# Editing a minibinder against a barstar family protein

Our target is a barstar family protein from Brevundimonas, possibly just one domain of it.

Target sequence: MEIVLDGREWQTEAEFIEAVLAGVDAPPWHGRNYNALRDSFVTGSINGIEAPYDFTIRMPLDPSPEVADAVRYFVARISDWREEGAPLSVRLD

Starting binder: GLPESLSPEEREIAERLLKTVLELRKLAREFEEQGDDSPEAIATQAGSNTLYRILKREFGYKDTPEEANV

Modelled complex:
Amino acid sequence: MEIVLDGREWQTEAEFIEAVLAGVDAPPWHGRNYNALRDSFVTGSINGIEAPYDFTIRMPLDPSPEVADAVRYFVARISDWREEGAPLSVRLD
Amino acid sequence: GLPESLSPEEREIAERLLKTVLELRKLAREFEEQGDDSPEAIATQAGSNTLYRILKREFGYKDTPEEANV
């Protein structure tokens, strides 16, 4: 499923992570850490939307270093999990 | 919540599992707040979710609006 994350208003890493969780229809108790993300994205059966996830991230025009770093870290983790066989992709638009 | 169709024995088991899920979630949240990614933090996160999946699959557990808001 294509999941479009519109980042025009993002100022913090937390705002980015909340957008990711909203995009997959995560439950409100979902952890805000990468161990939780890996578990729900790869093992599944947690989020309202199941994988495959095809993320499209629309960056703010002049992202803060915090947001830029958060998105870069997320892209790297999705790439790692994809190399391990998970049905995940991400692209910057 | 748990379905009304559970036997008393099934309900007791499921309620104990749910209590454990919630305790592990609280502990996982504490690790997260500290930025702790130790093996214990990883196992706690995975454990809480594994038990939650069992509750859904084997006992018919469904999140409630009240739990979603807590």

Every structure and every change in binding you will meet here is a computed prediction, not a measurement.

## R53->K and D63->N

Carrying R53->K and D63->N, the binder is predicted to be much weaker than our first template, the starting design. In the template's second helix, R53 forms a salt bridge with target D39, hydrogen bonds to the backbone of D39 and G44, and rests against T43, S45 and I46. The binder's loop residue D63 hydrogen bonds to target W29. Lysine keeps the charge but offers fewer hydrogen bonds, while asparagine drops a charge. The variant cannot be placed reliably, and we cannot separate the two edits.

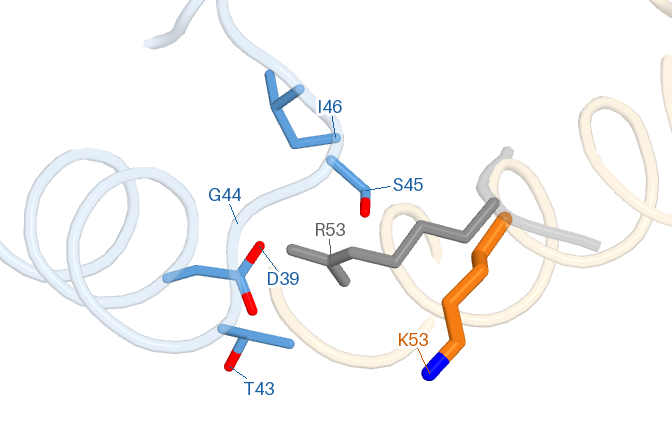
R53->K laid onto the template's pose, with the old side chain gray, the new one orange, and target D39 and T43 to I46 blue. The close-ups each come from a single predicted structure, whose polar contacts are dashed; the text goes by what most predictions agree on, which may be fewer bonds.

## R53->G

Introduced into the template, R53->G produces a large predicted loss in binding. Glycine has no side chain to reach target D39 or G44, and it tends to loosen a helix. No dependable pose emerges, which suggests that the arginine is an anchor.

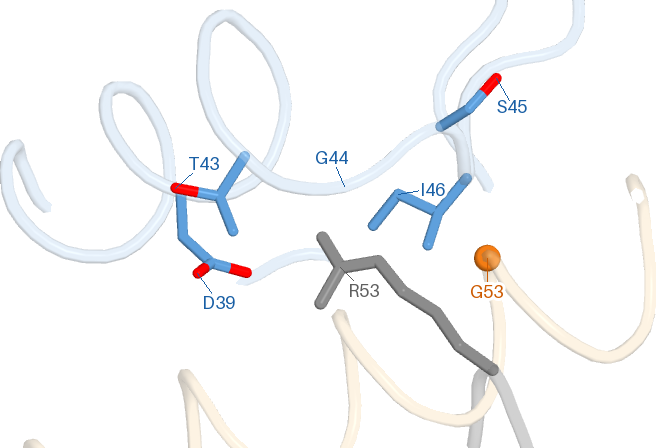
R53->G beside target D39 and T43 to I46.

## R53->Y and A68->M

For the variant with R53->Y and A68->M, modelled binding deteriorates sharply. Tyrosine cannot form the salt bridge to target D39. Methionine adds bulk in the binder's third helix, where A68 sits against target P28. The pose is again uncertain, and either edit could contribute.

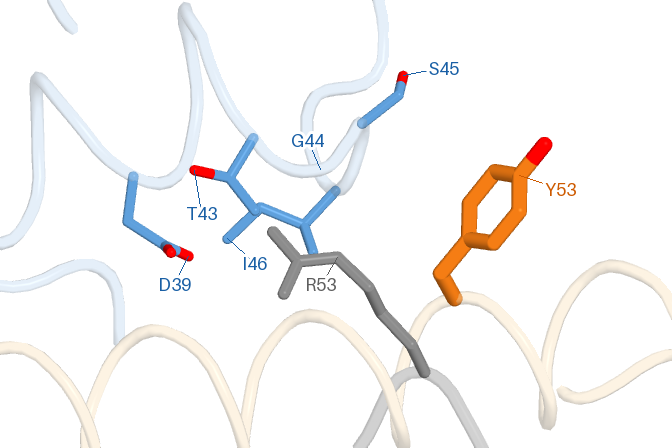
R53->Y beside target D39 and T43 to I46.

## I42->L and K62->E

Here's my read on I42->L with K62->E: probably a gain in predicted affinity. In the binder's second helix, I42 only grazes target N35, whereas leucine settles against it. Meanwhile, binder Q45 loses its touch on N35, and binder N49 stops nestling against target D39. Loop position 62 makes no lasting contact with either side chain. Leucine's fit may help, as may the charge reversal, but neither is tested alone. Both edits enter the template.

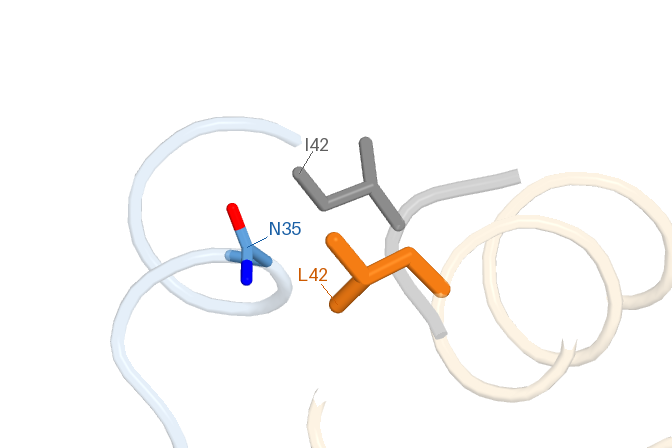
I42->L beside target N35.

## D63->E

Binding with D63->E is predicted to improve. The binder's loop keeps its hydrogen bond to target W29, and now also lies against that residue. Glutamate has the same charge and one more methylene, so I infer that the extra reach lets it meet the tryptophan more comfortably. We carry E63 forward.

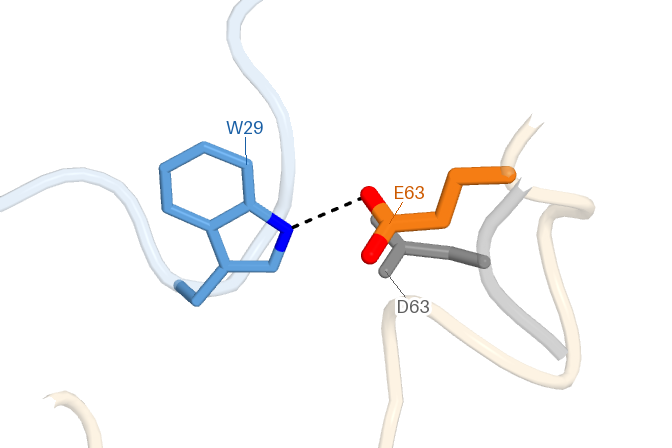
D63->E beside target W29.

## L42->A and E63->Q

Adding L42->A and E63->Q should, by prediction, make binding much weaker. Alanine hardly reaches target N35, and binder Q45 resumes its contact there. The neutral Q63 still hydrogen bonds to target W29 but no longer lies against it. Two snug contacts have thinned and a charge is gone, so we cannot assign the loss to one edit.

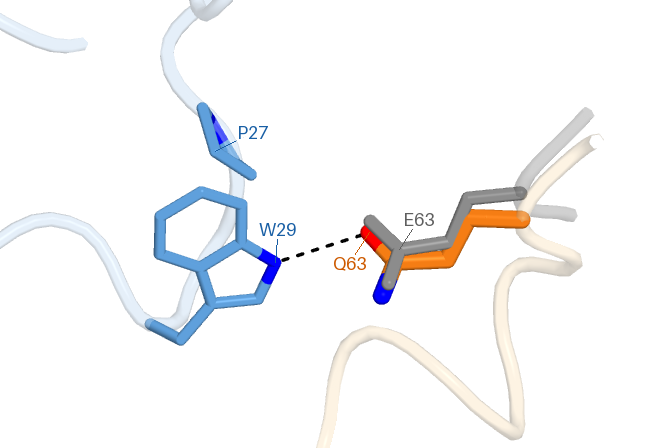
E63->Q beside target P27 and W29.

## A68->W

Carrying A68->W, the binder is expected to be far weaker than the template. Alanine touches target P28, while tryptophan spreads over both P27 and P28. Aromatic rings often sit well on prolines, so the contacts do not explain this result. Perhaps the bulk disturbs how the binder's third helix sits.

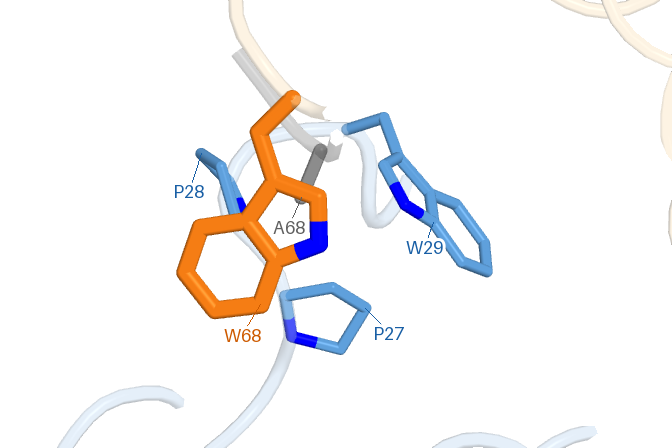
A68->W beside target P27, P28 and W29.

## E32->R

Introduced into the template, E32->R produces a steep drop in computed binding. From the binder's first helix, E32 leans on target G31 and R32, hydrogen bonds to the backbone of R32 and N33, and makes a further hydrogen bond to N33. Arginine replaces an acceptor with a donor and would bring positive charge near the target's own R32. That mismatch may be why no reliable pose is found.

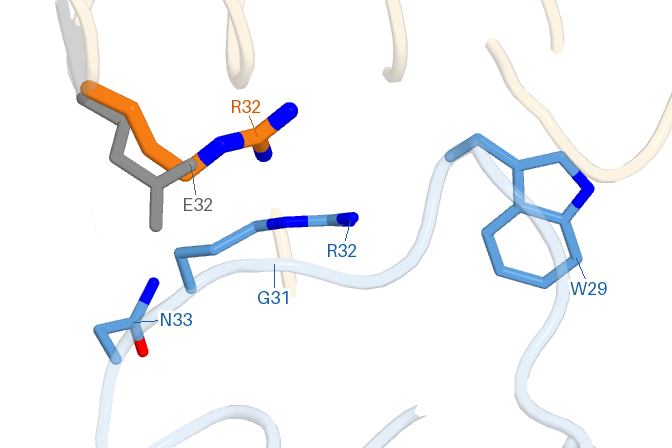
Binder E32->R laid onto the template's pose, beside target W29, G31, R32 and N33.

## E32->P

For the E32->P variant, predicted binding deteriorates, though less severely. Proline makes no persistent target contact, so the glutamate's hydrogen bonds vanish. Binder L42 picks up target N33, while binder Q45 slips off target A36. Proline also tends to strain a helix, yet it costs less than arginine. Apparently, losing these bonds hurts, and adding an opposing charge hurts more.

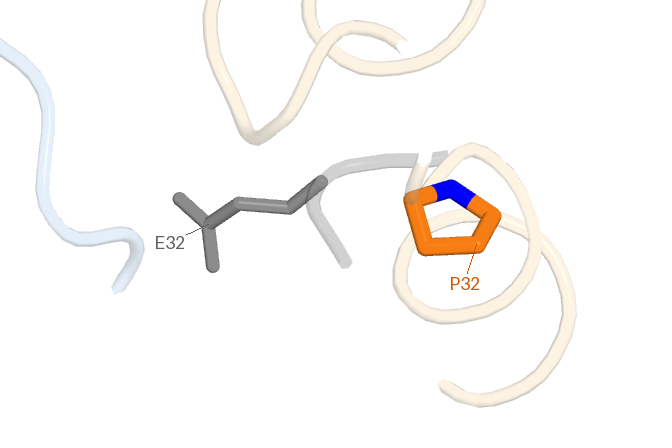
E32->P with the old binder laid onto the new pose, and no target residue near enough to draw.

## R53->S

Here's my read on R53->S: probably a large loss in modelled affinity. Serine only brushes the target's stretch from T43 to I46, and the salt bridge and backbone hydrogen bonds disappear. Binder K56 moves against target S45, evidently without compensating. A polar side chain seems insufficient here without arginine's reach and charged tip.

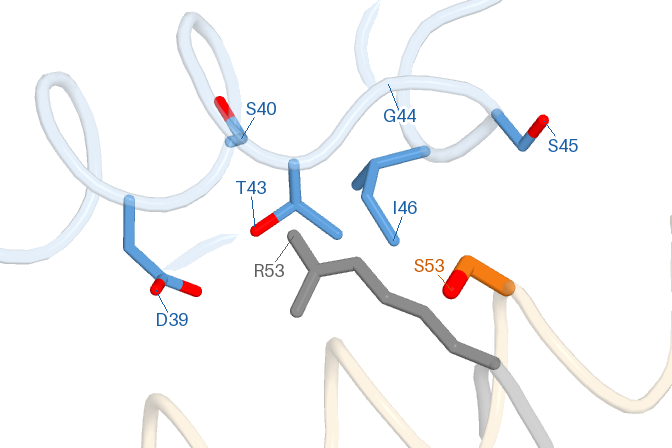
R53->S beside target D39, S40 and T43 to I46.

## A68->V

Binding with A68->V is predicted to worsen greatly. Valine keeps alanine's contact with target P28 and adds W29, while binder K56 gains contact with target S45. Once again, more contact does not mean a better design. Valine is a poorer helix former than alanine, but since tryptophan also fares badly, the simplest inference is that this position wants something small.

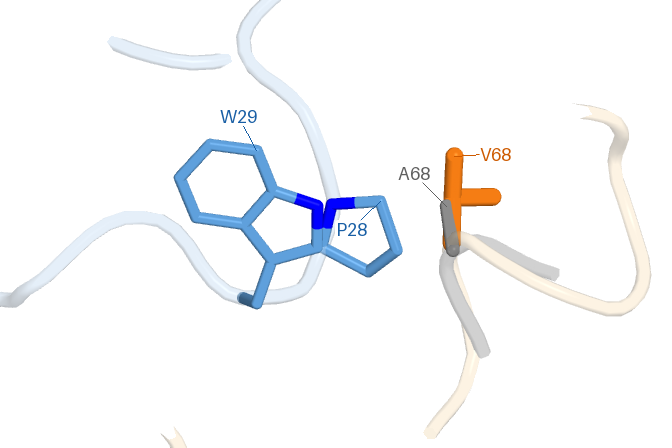
A68->V beside target P28 and W29.

## E32->K

Adding E32->K is expected to make binding much weaker, and the model cannot settle on a pose. Like arginine, lysine cannot accept the hydrogen bonds that glutamate takes from target R32 and N33. Both positive replacements do worse than neutral proline, which supports the idea that this target loop prefers an acid.

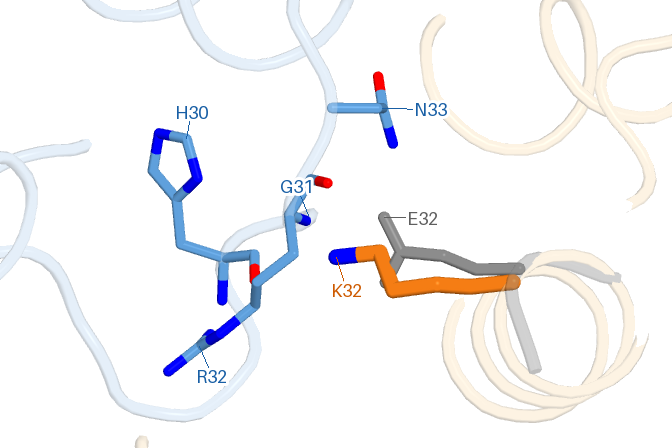
E32->K laid onto the template's pose, beside target H30, G31, R32 and N33.

## K56->L and A68->W

Carrying K56->L and A68->W, the binder is predicted to be far weaker than the template. In the second helix, K56 hydrogen bonds to the backbone of target S45, whereas leucine can only rest against that residue. Binder W68 touches target P28, as alanine does. The tryptophan is already costly alone, so we learn little about the leucine.

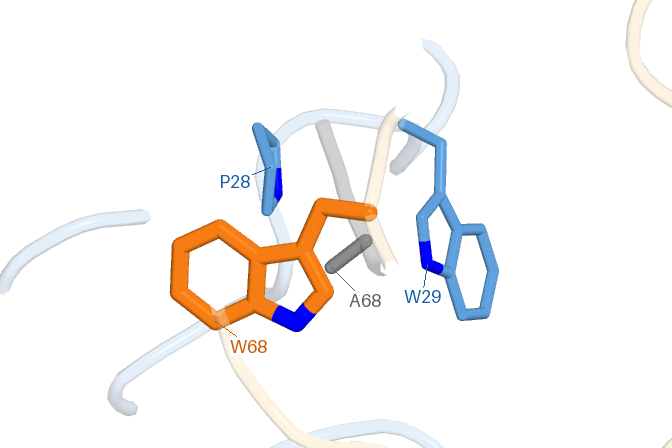
A68->W beside target P28 and W29.

## R53->L

Introduced into the template, R53->L produces a large computed loss in binding, with no trustworthy pose. Leucine suits a helix and could in principle cover target I46, but it offers nothing to D39 or the backbone carbonyls. Taken with glycine and serine, this suggests that arginine's polar network is what matters.

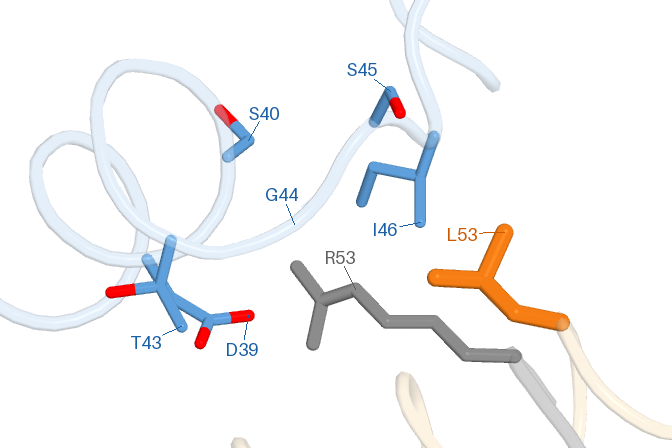
R53->L beside target D39, S40 and T43 to I46.

## Q45->I and E63->M

For the variant with Q45->I and E63->M, modelled binding deteriorates badly. Q45, in the binder's second helix, hydrogen bonds to target N33 and touches A36, while binder E63 hydrogen bonds to target W29. Both edits trade a polar partner for a greasy one. That may explain why the pose becomes uncertain, though their shares are unknown.

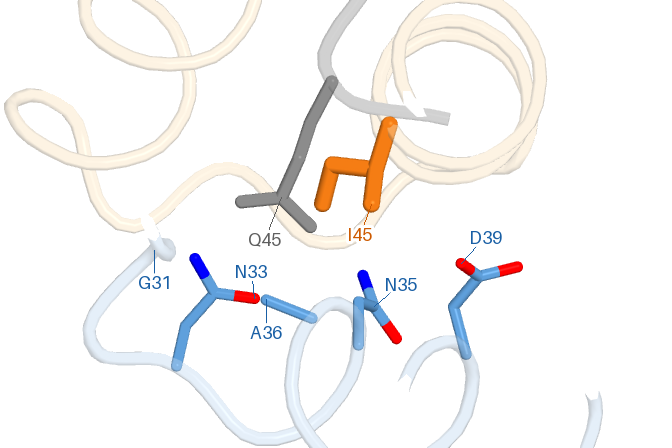
Q45->I beside target G31, N33, N35, A36 and D39.

## Q45->H

Here's my read on Q45->H: probably a major loss in predicted affinity. Histidine keeps a hydrogen bond to target N33 but gives up the contact with A36. Binder E32 also loses one of its hydrogen bonds to N33. I infer that glutamine's slim, flexible shape lets both binder residues engage that asparagine, which a rigid ring does less well.

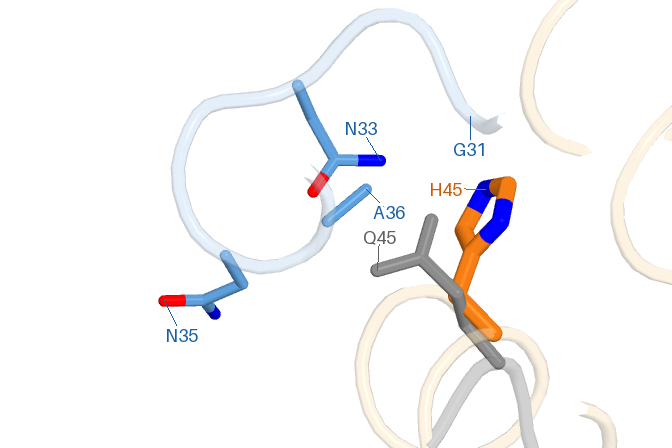
Q45->H beside target G31, N33, N35 and A36.

## N49->Y

Binding with N49->Y is predicted to improve. In the binder's second helix, N49 hydrogen bonds to target D39 and touches I46. Tyrosine gives up that bond, but fits against target W29, A36, D39 and I46 and hydrogen bonds to the backbone of G31. Binder N69 also comes to rest on target P28. The ring seems to fill a partly hydrophobic hollow while its hydroxyl finds a polar partner. Y49 joins the template.

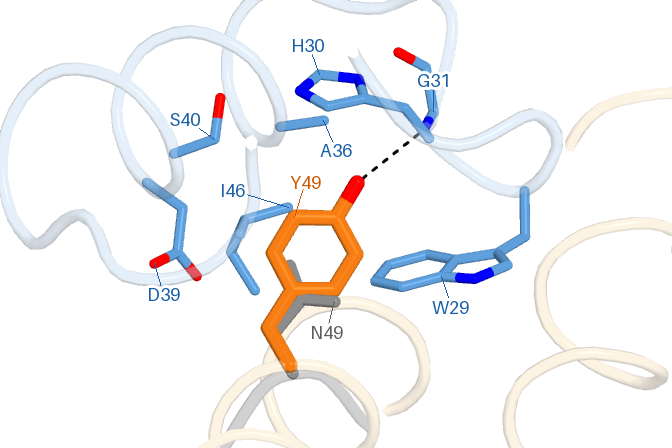
N49->Y beside target W29, H30, G31, A36, D39, S40 and I46.

## E63->Q and N69->K

Adding E63->Q and N69->K is expected to make binding weaker. In this template, E63 only hydrogen bonds to target W29; glutamine keeps that bond and adds close contact. In the third helix, K69 largely loses the contact N69 has with target P28, while binder E32 gains a bond to the backbone of target N33. The contacts give no clear explanation. Both edits make the binder more positive, which may be unwelcome on this acidic target.

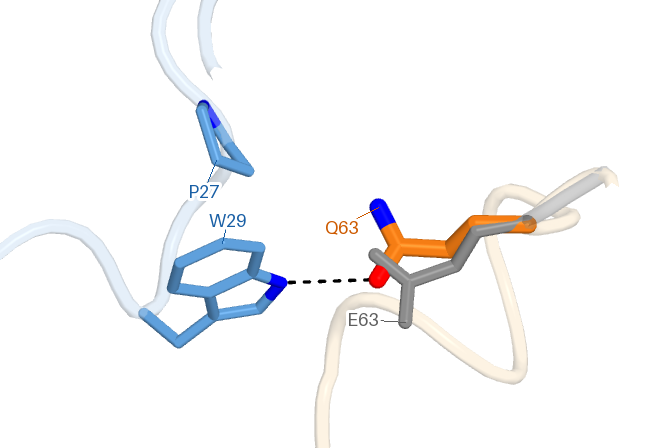
E63->Q beside target P27 and W29.

## R25->I

Carrying R25->I, the binder is predicted to be much weaker than the template. Both side chains reach from the first helix to target W29, but the interface shifts elsewhere. Binder R29 meets target W29, and binder R57 hydrogen bonds to target S45 and the T43 backbone. Meanwhile, binder L42, K56 and N69 lose their holds on target N35, S45 and P28, respectively. Arginine's length, or its charge beside the aromatic ring, may help keep the binder seated.

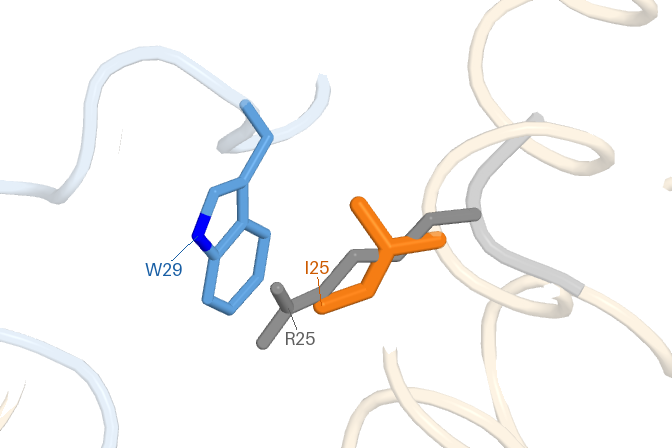
R25->I beside target W29.

## The resulting design

The best design overall carries I42->L, N49->Y, K62->E and D63->E. It is predicted to bind far better than the starting design, and its interface is modelled with confidence.

Final binder: GLPESLSPEEREIAERLLKTVLELRKLAREFEEQGDDSPEALATQAGSYTLYRILKREFGYEETPEEANV

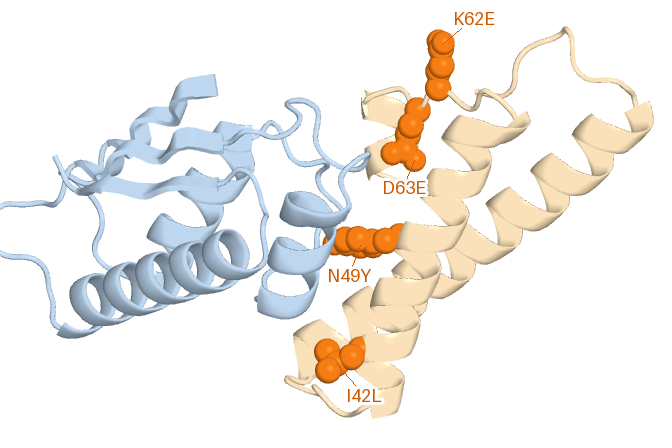
The final complex, with the target pale blue, the binder pale orange, and side chains that differ from the start as orange spheres.

## What this target wants

The predictions favor a binder held by polar anchors. Keep arginine at binder position 53 for target D39 and the neighboring backbone. Keep glutamate at 32 and glutamine at 45 for the target loop around N33.

Around target W29, they favor tyrosine at binder position 49, arginine at 25, and glutamate over aspartate at 63. Binder Y52 also covers target W29 and I46, although it is never varied. The support for binder L42, K56, E62 and N69 is softer, because those positions change only alongside others.

The predictions argue against shortening the side chain at binder position 53 or making it hydrophobic, against positive charge or proline at 32, and against anything larger than alanine at 68. Added bulk pays off at 49, where it appears to fill a hollow and makes a hydrogen bond, but extra contact alone is no guarantee of better predicted binding.